The target was a CheY-subfamily two-component response regulator from Bacteria division CPR2.

Target sequence: MKKVLIVEDNELLRTALGKGLLGLGFDVEAATNGQEGLEAAKKAGGDLSIILCDVMMPVMDGFQMLREIKQDPVLRRIPFVFLTAIGDLDRMEKGRELGVADFLIKDNVDLDKLTEVINKYA

Starting binder: SFREDIKEVVRLVDEVTDNGGSAEEYRELIDAVEEIMEKNKDMSPEQRRQFKLLKEFLQQEIEKLERQSQ

Structure prediction before any mutation:
């Protein structure tokens, strides 16, 4: 069973995606900001199959979380995918430089697209 | 308000799911989601998609429970 960490501050999106993936048979953990996400990732360690993380969040944003993940010898191996708003090329370039695996446009994300990405990288 | 309605329905979905919800509880949640959508027809396409995803999950849970009871 693949274990997915969703890090998203929007409660409707976080719940809809999390419950949707749960219904498809994934093991899902959710966090509301980068700090909670980082703490959850550290607890799960190598058991995480993939991290899906919003870029813009309070407390700790997605870039800060990505940097922390990449500095950890265990966690750096986990595929990290950004949920990003449409059309922000500067954020995509920075994410690639920091080692993000892929980007999803959160404005039109659905369960089929999420499943596709999870299966591709995890 | 719309924002408060979102917070409440999300809380209830988590609570029912975490406690092993009944088909009746999931139906009540679908009704609540539909009421929110009806009251807020001007919501963004993204929010509408998010509510639809949530309803799909709730419907799937009902179908699983009803299949088990047959």
């Amino acid at each position: 069973m693949k274990k997915v960490l969703i890090v998203e501050d929007n409660e409707l999106l976080r719940t809809a995606l999390g419950k949707g993936l749960l219904g498809l048979g994934f093991d899902v953990e959710a966090a509301t900001n980068g700090q909670e996400g980082l703490e959850a990732a550290k607890k799960a360690g190598g058991d995480l199959s993939i991290i899906l993380c919003d870029v813009m969040m309070p407390v700790m944003d997605g870039f800060q979380m990505l940097r922390e993940i990449k500095q950890d010898p265990v966690l750096r191996r986990i595929p990290f995918v950004f949920l990003t708003a449409i059309g922000d090329l500067d954020r995509m370039e920075k994410g690639r430089e920091l080692g993000v695996a892929d980007f999803l446009i959160k404005d039109n994300v659905d369960l089929d697209k999420l499943t596709e990405v999870i299966n591709k990288y995890a | 308000s719309f924002r408060e309605d979102i917070k409440e329905v999300v809380r209830l979905v988590d609570e029912v799911t975490d406690n092993g919800g009944s088909a009746e509880e999931y139906r009540e949640l679908i009704d609540a989601v539909e009421e929110i959508m009806e009251k807020n027809k001007d919501m963004s396409p993204e929010q509408r998609r998010q509510f639809k995803l949530l309803k799909e999950f709730l419907q799937q849970e009902i179908e699983k429970l009803e299949r088990q009871s047959q």

All structures and effects on binding described here came from computation, not from experiment.

The first candidate put leucine in place of the binder's Phe51 and phenylalanine in place of Leu53, which had touched the target's Leu12 and Leu111, respectively. With both in place, predicted binding fell. Leu51 kept its contact, and Phe53 reached target Ala16, Leu17 and Asp110 as well as Leu111, so the contacts did not explain the loss. The starting binder remained the working design.

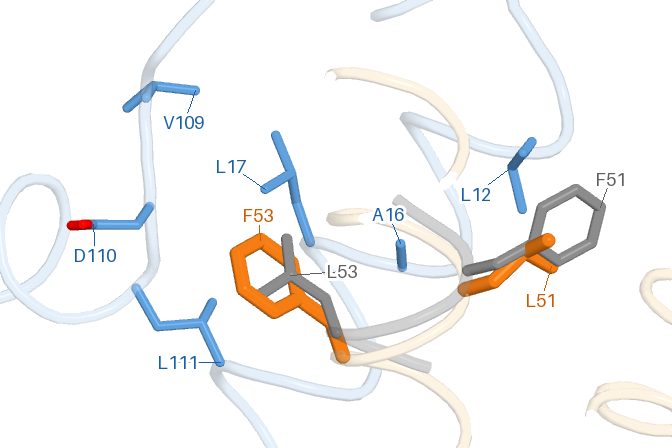
Leu53 to Phe and Phe51 to Leu near target Leu12, Ala16, Leu17 and Leu111, with old side chains gray, new ones orange and target residues blue. Dashes in these pictures mark polar contacts in a single prediction; the text counts only contacts that most of the models share.

Next came glutamine in place of Leu53, aspartate in place of Glu61 and tyrosine in place of Lys64. On the target, Leu53 had met Leu111, Glu61 had grazed Gly23, and Lys64 had hydrogen-bonded to the Gly23 backbone. This variant was expected to fall far short of the working design, and no reliable complex emerged. A polar amide among leucines or the loss of that hydrogen bond could have been responsible.

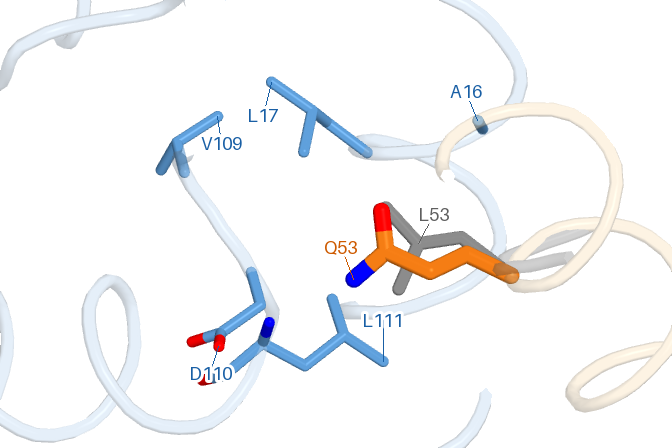
Leu53 to Gln, overlaid on the earlier pose, near target Ala16, Leu17 and Leu111.

Phenylalanine in place of Leu53 was then paired with glutamine in place of Phe57, whose ring had rested against target Lys19 and Gly23. Predicted binding was far weaker, with the binder's placement uncertain. Glycine leaves a shallow surface that a flat ring can cover, and glutamine probably covered it poorly.

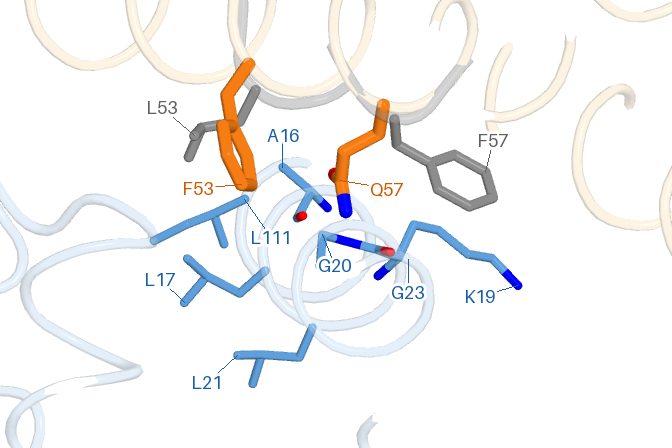
Phe57 to Gln and Leu53 to Phe, overlaid on the earlier pose, near target Lys19, Gly23 and Leu111.

Another candidate had alanine in place of Val10, histidine in place of Asp14 and methionine in place of Phe51. Val10, on the binder's first helix, had touched target Leu12 and Thr15, Asp14 had formed a salt bridge with Lys19, and Phe51 had met Leu12. The variant was probably a much weaker binder, and it found no dependable pose. Thinner hydrophobic cover over Leu12 was one possible cause.

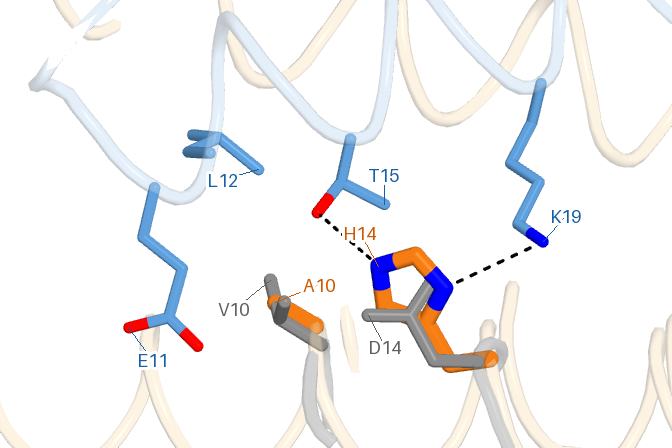
Val10 to Ala and Asp14 to His beside target Leu12, Thr15 and Lys19.

Valine in place of Ile6 and alanine in place of Asp18 then accompanied glutamine in place of Phe57. Ile6 had contacted target Leu12, Asp18 had brushed Lys19, and Phe57 had covered Lys19 and Gly23. Modelled binding dropped sharply, leaving no trustworthy complex. Both candidates with Gln57 had fared this way, which suggested that the ring mattered, though neither isolated it.

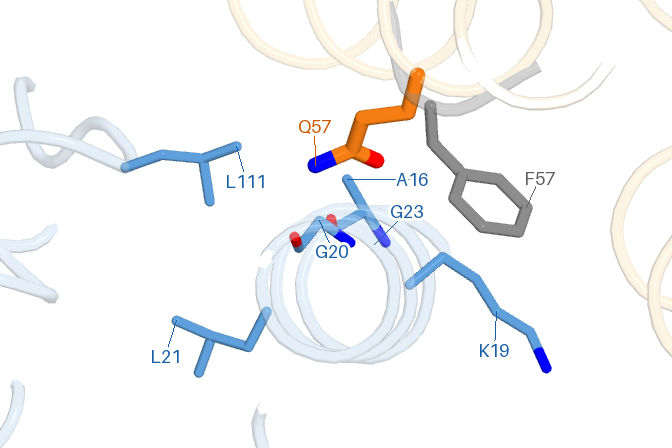
Phe57 to Gln, overlaid on the earlier pose, near target Lys19, Gly20 and Gly23.

Tyrosine in place of Val13, a first-helix residue lying against target Lys19, was tested alone. The variant was expected to bind far less well than the working design, and its docking was unresolved. The large ring probably did not fit where the compact valine had sat.

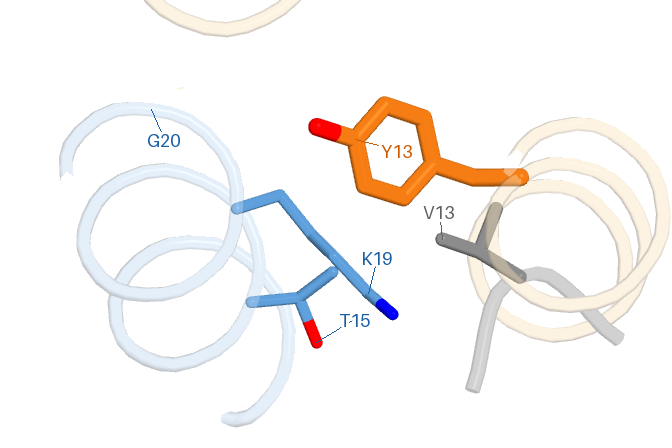
Val13 to Tyr beside target Thr15, Lys19 and Gly20.

Asparagine in place of Asp14 altered the binder's salt-bridge partner for target Lys19. Predicted binding was tighter, and this became the working design. Asn14 hydrogen-bonded to Lys19, while on the third helix Glu46 gained a salt bridge to target Lys106 and Arg49 reached Asp107. A neutral partner evidently sufficed here, and the gain may have come from a small shift in how the binder sat.

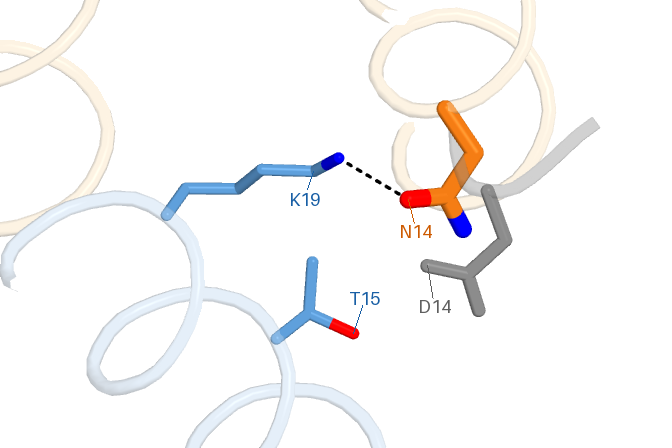
Asp14 to Asn beside target Thr15 and Lys19.

Glutamine in place of Arg49 changed a residue that lay along the target's Asp107–Val109 loop and hydrogen-bonded to the Val109 backbone. The variant was probably about as good a binder, and the working design stayed. Gln49 kept all those contacts, suggesting that reach and hydrogen bonding mattered more than positive charge.

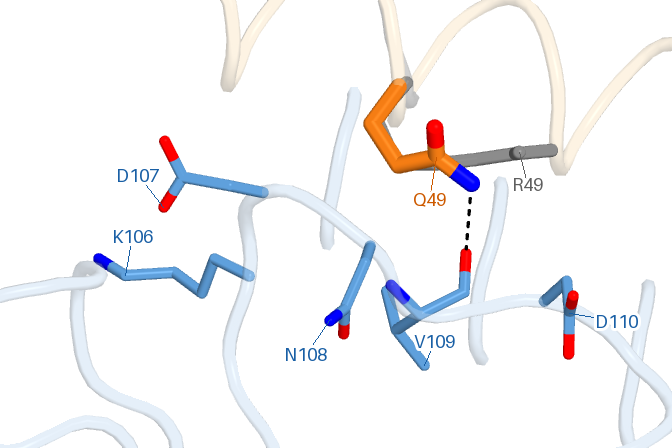
Arg49 to Gln along the target loop from Lys106 to Asp110.

The next candidate carried methionine in place of Gln50 and phenylalanine in place of Leu53. Gln50 had touched target Leu12 and Leu13, and Leu53 by now sat among Ala16, Leu17, Asp110, Leu111 and Leu114. Computed binding fell steeply. Met50 added Ala16 and Phe53 added Val109, but binder Glu56 lost its hydrogen bond to the Leu111 backbone and Arg49 left Asp107. The extra bulk may have pushed the helix off the loop.

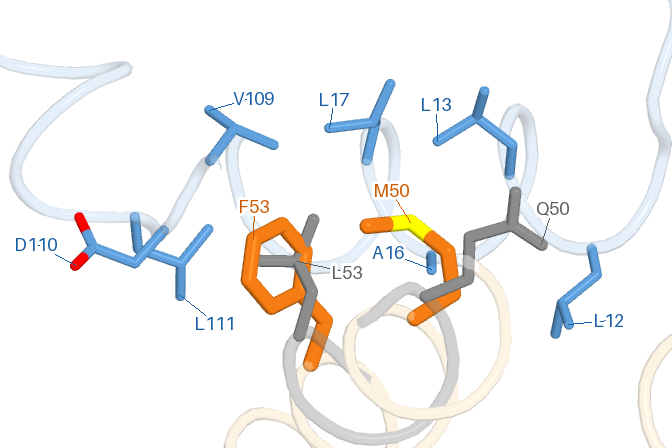
Leu53 to Phe and Gln50 to Met near target Leu12, Leu13, Ala16 and Leu111.

Glutamine in place of Glu56 removed a charge close to target Asp110, at the residue that hydrogen-bonded to the Leu111 backbone. The variant was expected to fall short of the working design. Gln56 still touched Leu111 but lost the bond, and the bridge from binder Glu46 to target Lys106 disappeared, although Arg49 gained a bond to the Asp107 backbone. The carboxylate's hydrogen bond was apparently worth more than relief from repulsion.

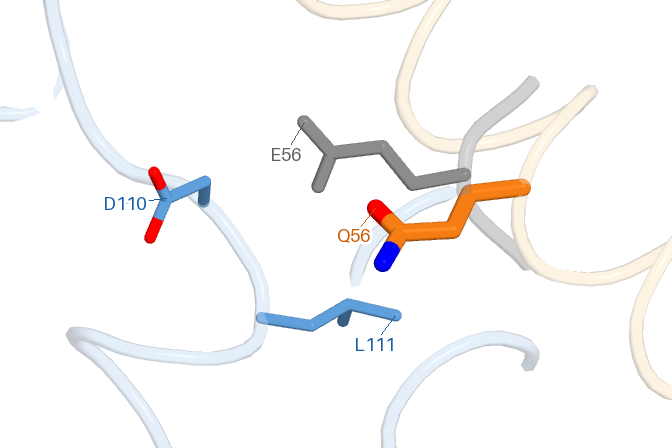
Glu56 to Gln beside target Asp110 and Leu111.

Tyrosine in place of Phe57 came with methionine in place of Glu61. Phe57 had covered target Lys19 and Gly23, and Glu61 had only skimmed Gly23. Predicted binding was weaker. Tyr57 kept the ring's contacts, Met61 made no lasting ones, and binder Glu46 and Arg49 lost hold of target Lys106 and Asp107, respectively. Neither substitution could be singled out.

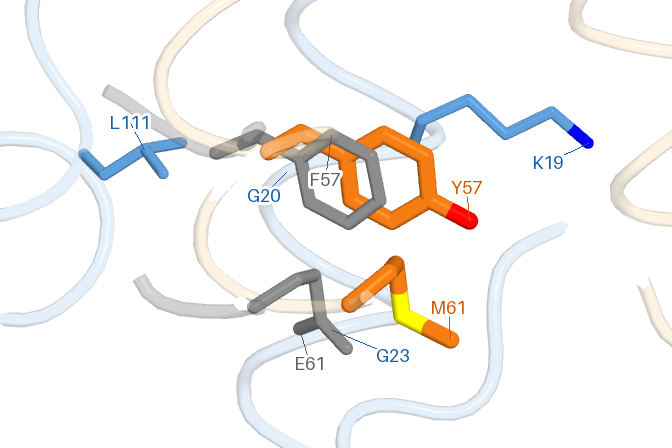
Phe57 to Tyr and Glu61 to Met near target Lys19, Gly20 and Gly23.

Proline in place of Val13 and tyrosine in place of Leu54 changed two neighbors of target Lys19, with Leu54 also touching Ala16. This was probably a far weaker binder, and no credible arrangement was found. Proline tends to disrupt helices, and tyrosine may have been too large against Ala16.

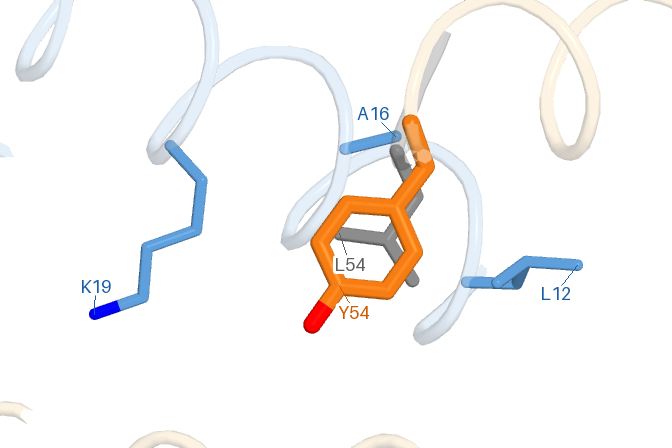
Leu54 to Tyr, overlaid on the earlier pose, near target Leu12, Ala16 and Lys19.

Asparagine in place of Glu46 and tyrosine in place of Arg49 both faced the target loop, where Glu46 had bridged to Lys106 and Arg49 had bonded to the Val109 backbone. Modelled binding declined greatly. Asn46 touched only Asp107, and Tyr49 hydrogen-bonded to the backbone of Asn108, Val109 and Asp110, but binder Leu53 lost target Leu114. The added bonds may have come at the cost of hydrophobic seating.

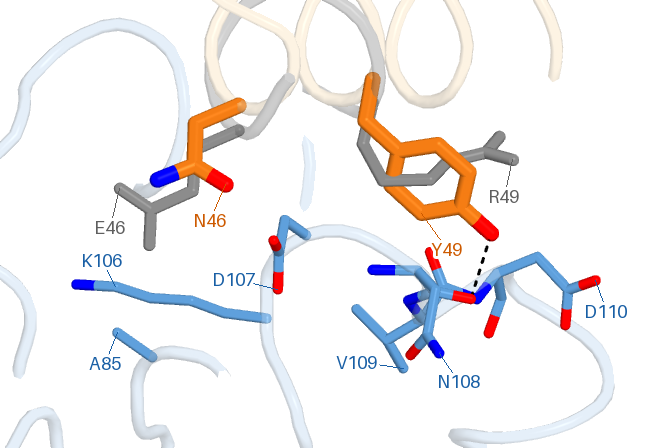
Arg49 to Tyr and Glu46 to Asn along target Lys106 to Asp110.

Arginine in place of Leu54 was combined with isoleucine in place of Phe57. Both old residues had contacted target Lys19, with Leu54 also on Ala16 and Phe57 on Gly23. The variant was expected to trail the working design by a wide margin and had no settled pose. A positive charge beside Lys19 and the missing ring were both plausible causes.

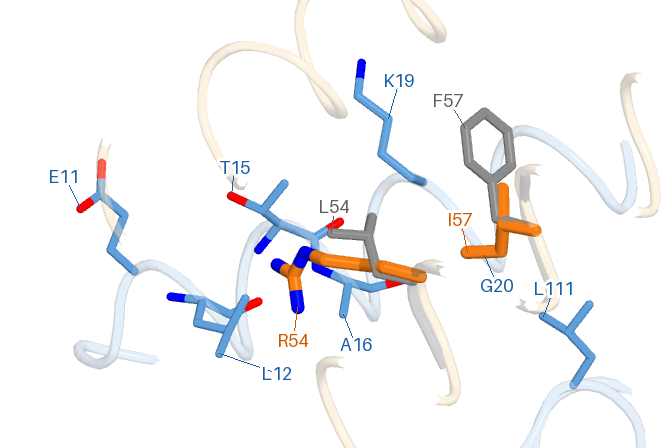
Leu54 to Arg and Phe57 to Ile, overlaid on the earlier pose, near target Ala16, Lys19 and Gly20.

Serine in place of Thr17, which had touched and hydrogen-bonded to target Lys19, joined glutamine in place of Arg49, the partner of the Val109 backbone. Predicted binding was much weaker, with no convincing complex. Since Gln49 alone had been tolerated, suspicion fell on the loss of threonine's methyl group, or on the combination.

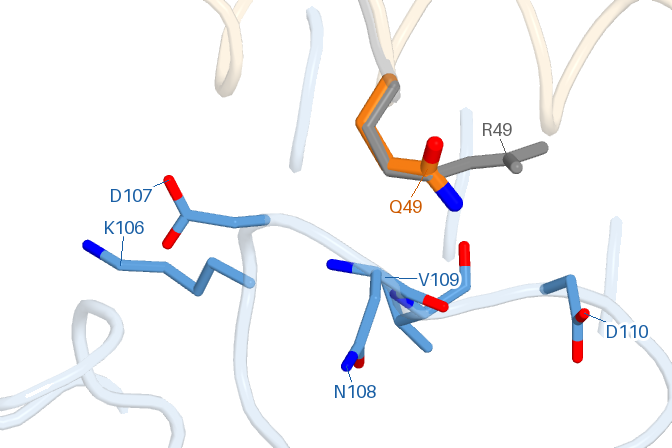
Arg49 to Gln, overlaid on the earlier pose, along target Lys106 to Asp110.

Then came valine in place of Glu46 and leucine in place of Gln60. Glu46 had bridged to target Lys106 while sitting near the like-charged Asp107, and Gln60 had lightly touched Gly23, Leu24 and Leu111. The variant was probably the stronger binder and became the working design. Val46 rested against Asp107 and Leu60 against Gly23. Less repulsion and better nonpolar contact may together have outweighed the lost salt bridge.

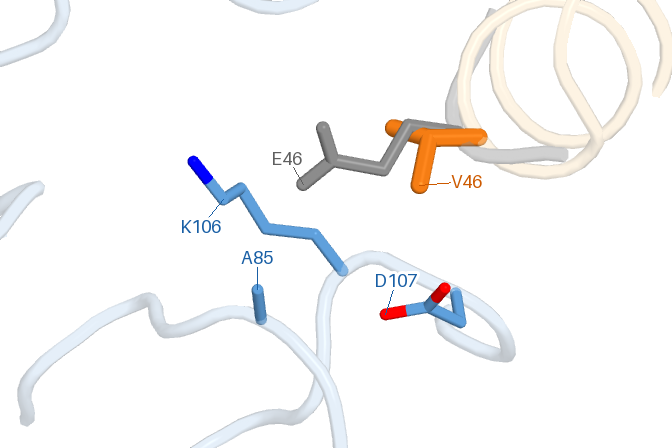
Glu46 to Val near target Ala85, Lys106 and Asp107.

Lysine in place of Asn14, histidine in place of Thr17 and isoleucine in place of Arg49 followed. Asn14 had hydrogen-bonded to target Lys19, Thr17 had leaned on it, and Arg49 had bonded to the Val109 backbone. Computed binding fell. Binder His17 and Asp18 engaged Lys19, but Val13 lost it, Lys14 made only glancing contacts, and Ile49 lacked the backbone bond. That missing bond, or placing one lysine near another, could have explained the decline.

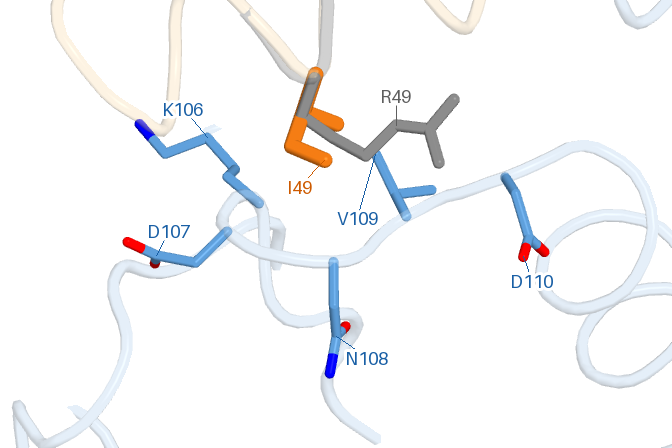
Arg49 to Ile along target Lys106 to Asp110.

A further candidate had isoleucine in place of Val10, serine in place of Gln50 and tyrosine in place of Phe57. On the target, Val10 had touched Glu11, Leu12 and Thr15, Gln50 had met Leu12 and Leu13, and Phe57 had covered Lys19 and Gly23. The variant was expected to surpass the working design, and it was carried forward. Ile10 and Ser50 kept those contacts, and Tyr57 added Gly20. Binder Ile6 reached Leu12, Asp18 bridged to Lys19 and Val46 met Lys106, while Thr17 lay less closely against Lys19. The helices may have seated better, but Tyr57 had also appeared in a weaker candidate, and no single substitution could be credited.

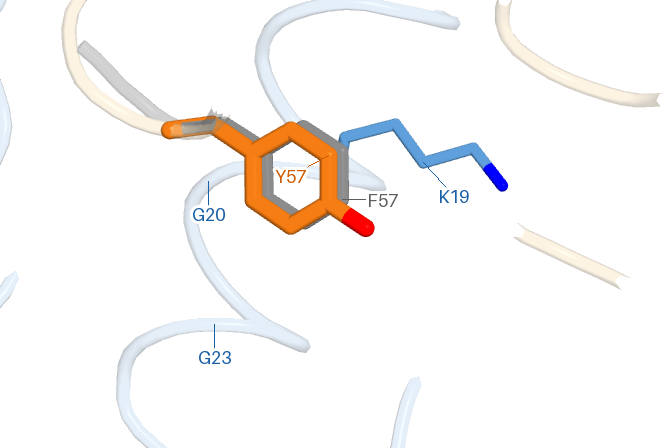
Phe57 to Tyr over target Lys19, Gly20 and Gly23.

That candidate was the best overall, with a confidently modelled interface and far better predicted binding than the start. It retained Ile10, Asn14, Val46, Ser50, Tyr57 and Leu60.

Final binder: SFREDIKEVIRLVNEVTDNGGSAEEYRELIDAVEEIMEKNKDMSPVQRRSFKLLKEYLQLEIEKLERQSQ

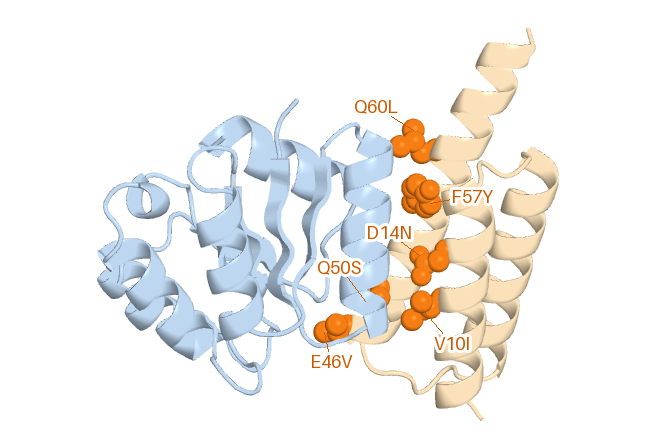
The final complex, with the target pale blue, the binder pale orange and side chains that differ from the start as orange spheres.

For this target, the predictions favored a closely fitted hydrophobic core: binder Ile6, Ile10 and Phe51 around target Leu12, Leu53 against Leu17, Leu111 and Leu114, Leu54 against Ala16, and an aromatic ring at 57 with Leu60 beside it over Gly23. Around target Lys19 they favored compact Val13 and the polar partners Asn14, Thr17 and Asp18. Hydrogen bonds to the target backbone held the edges, from arginine or glutamine at 49, Glu56 and Lys64, while small valine and serine suited 46 and 50.

They disfavored tyrosine at 13 and removing the charge at 56. On the less certain evidence of combined substitutions, they also disfavored larger or polar residues at 53 and 54, losing the ring at 57, and positive charges near target Lys19.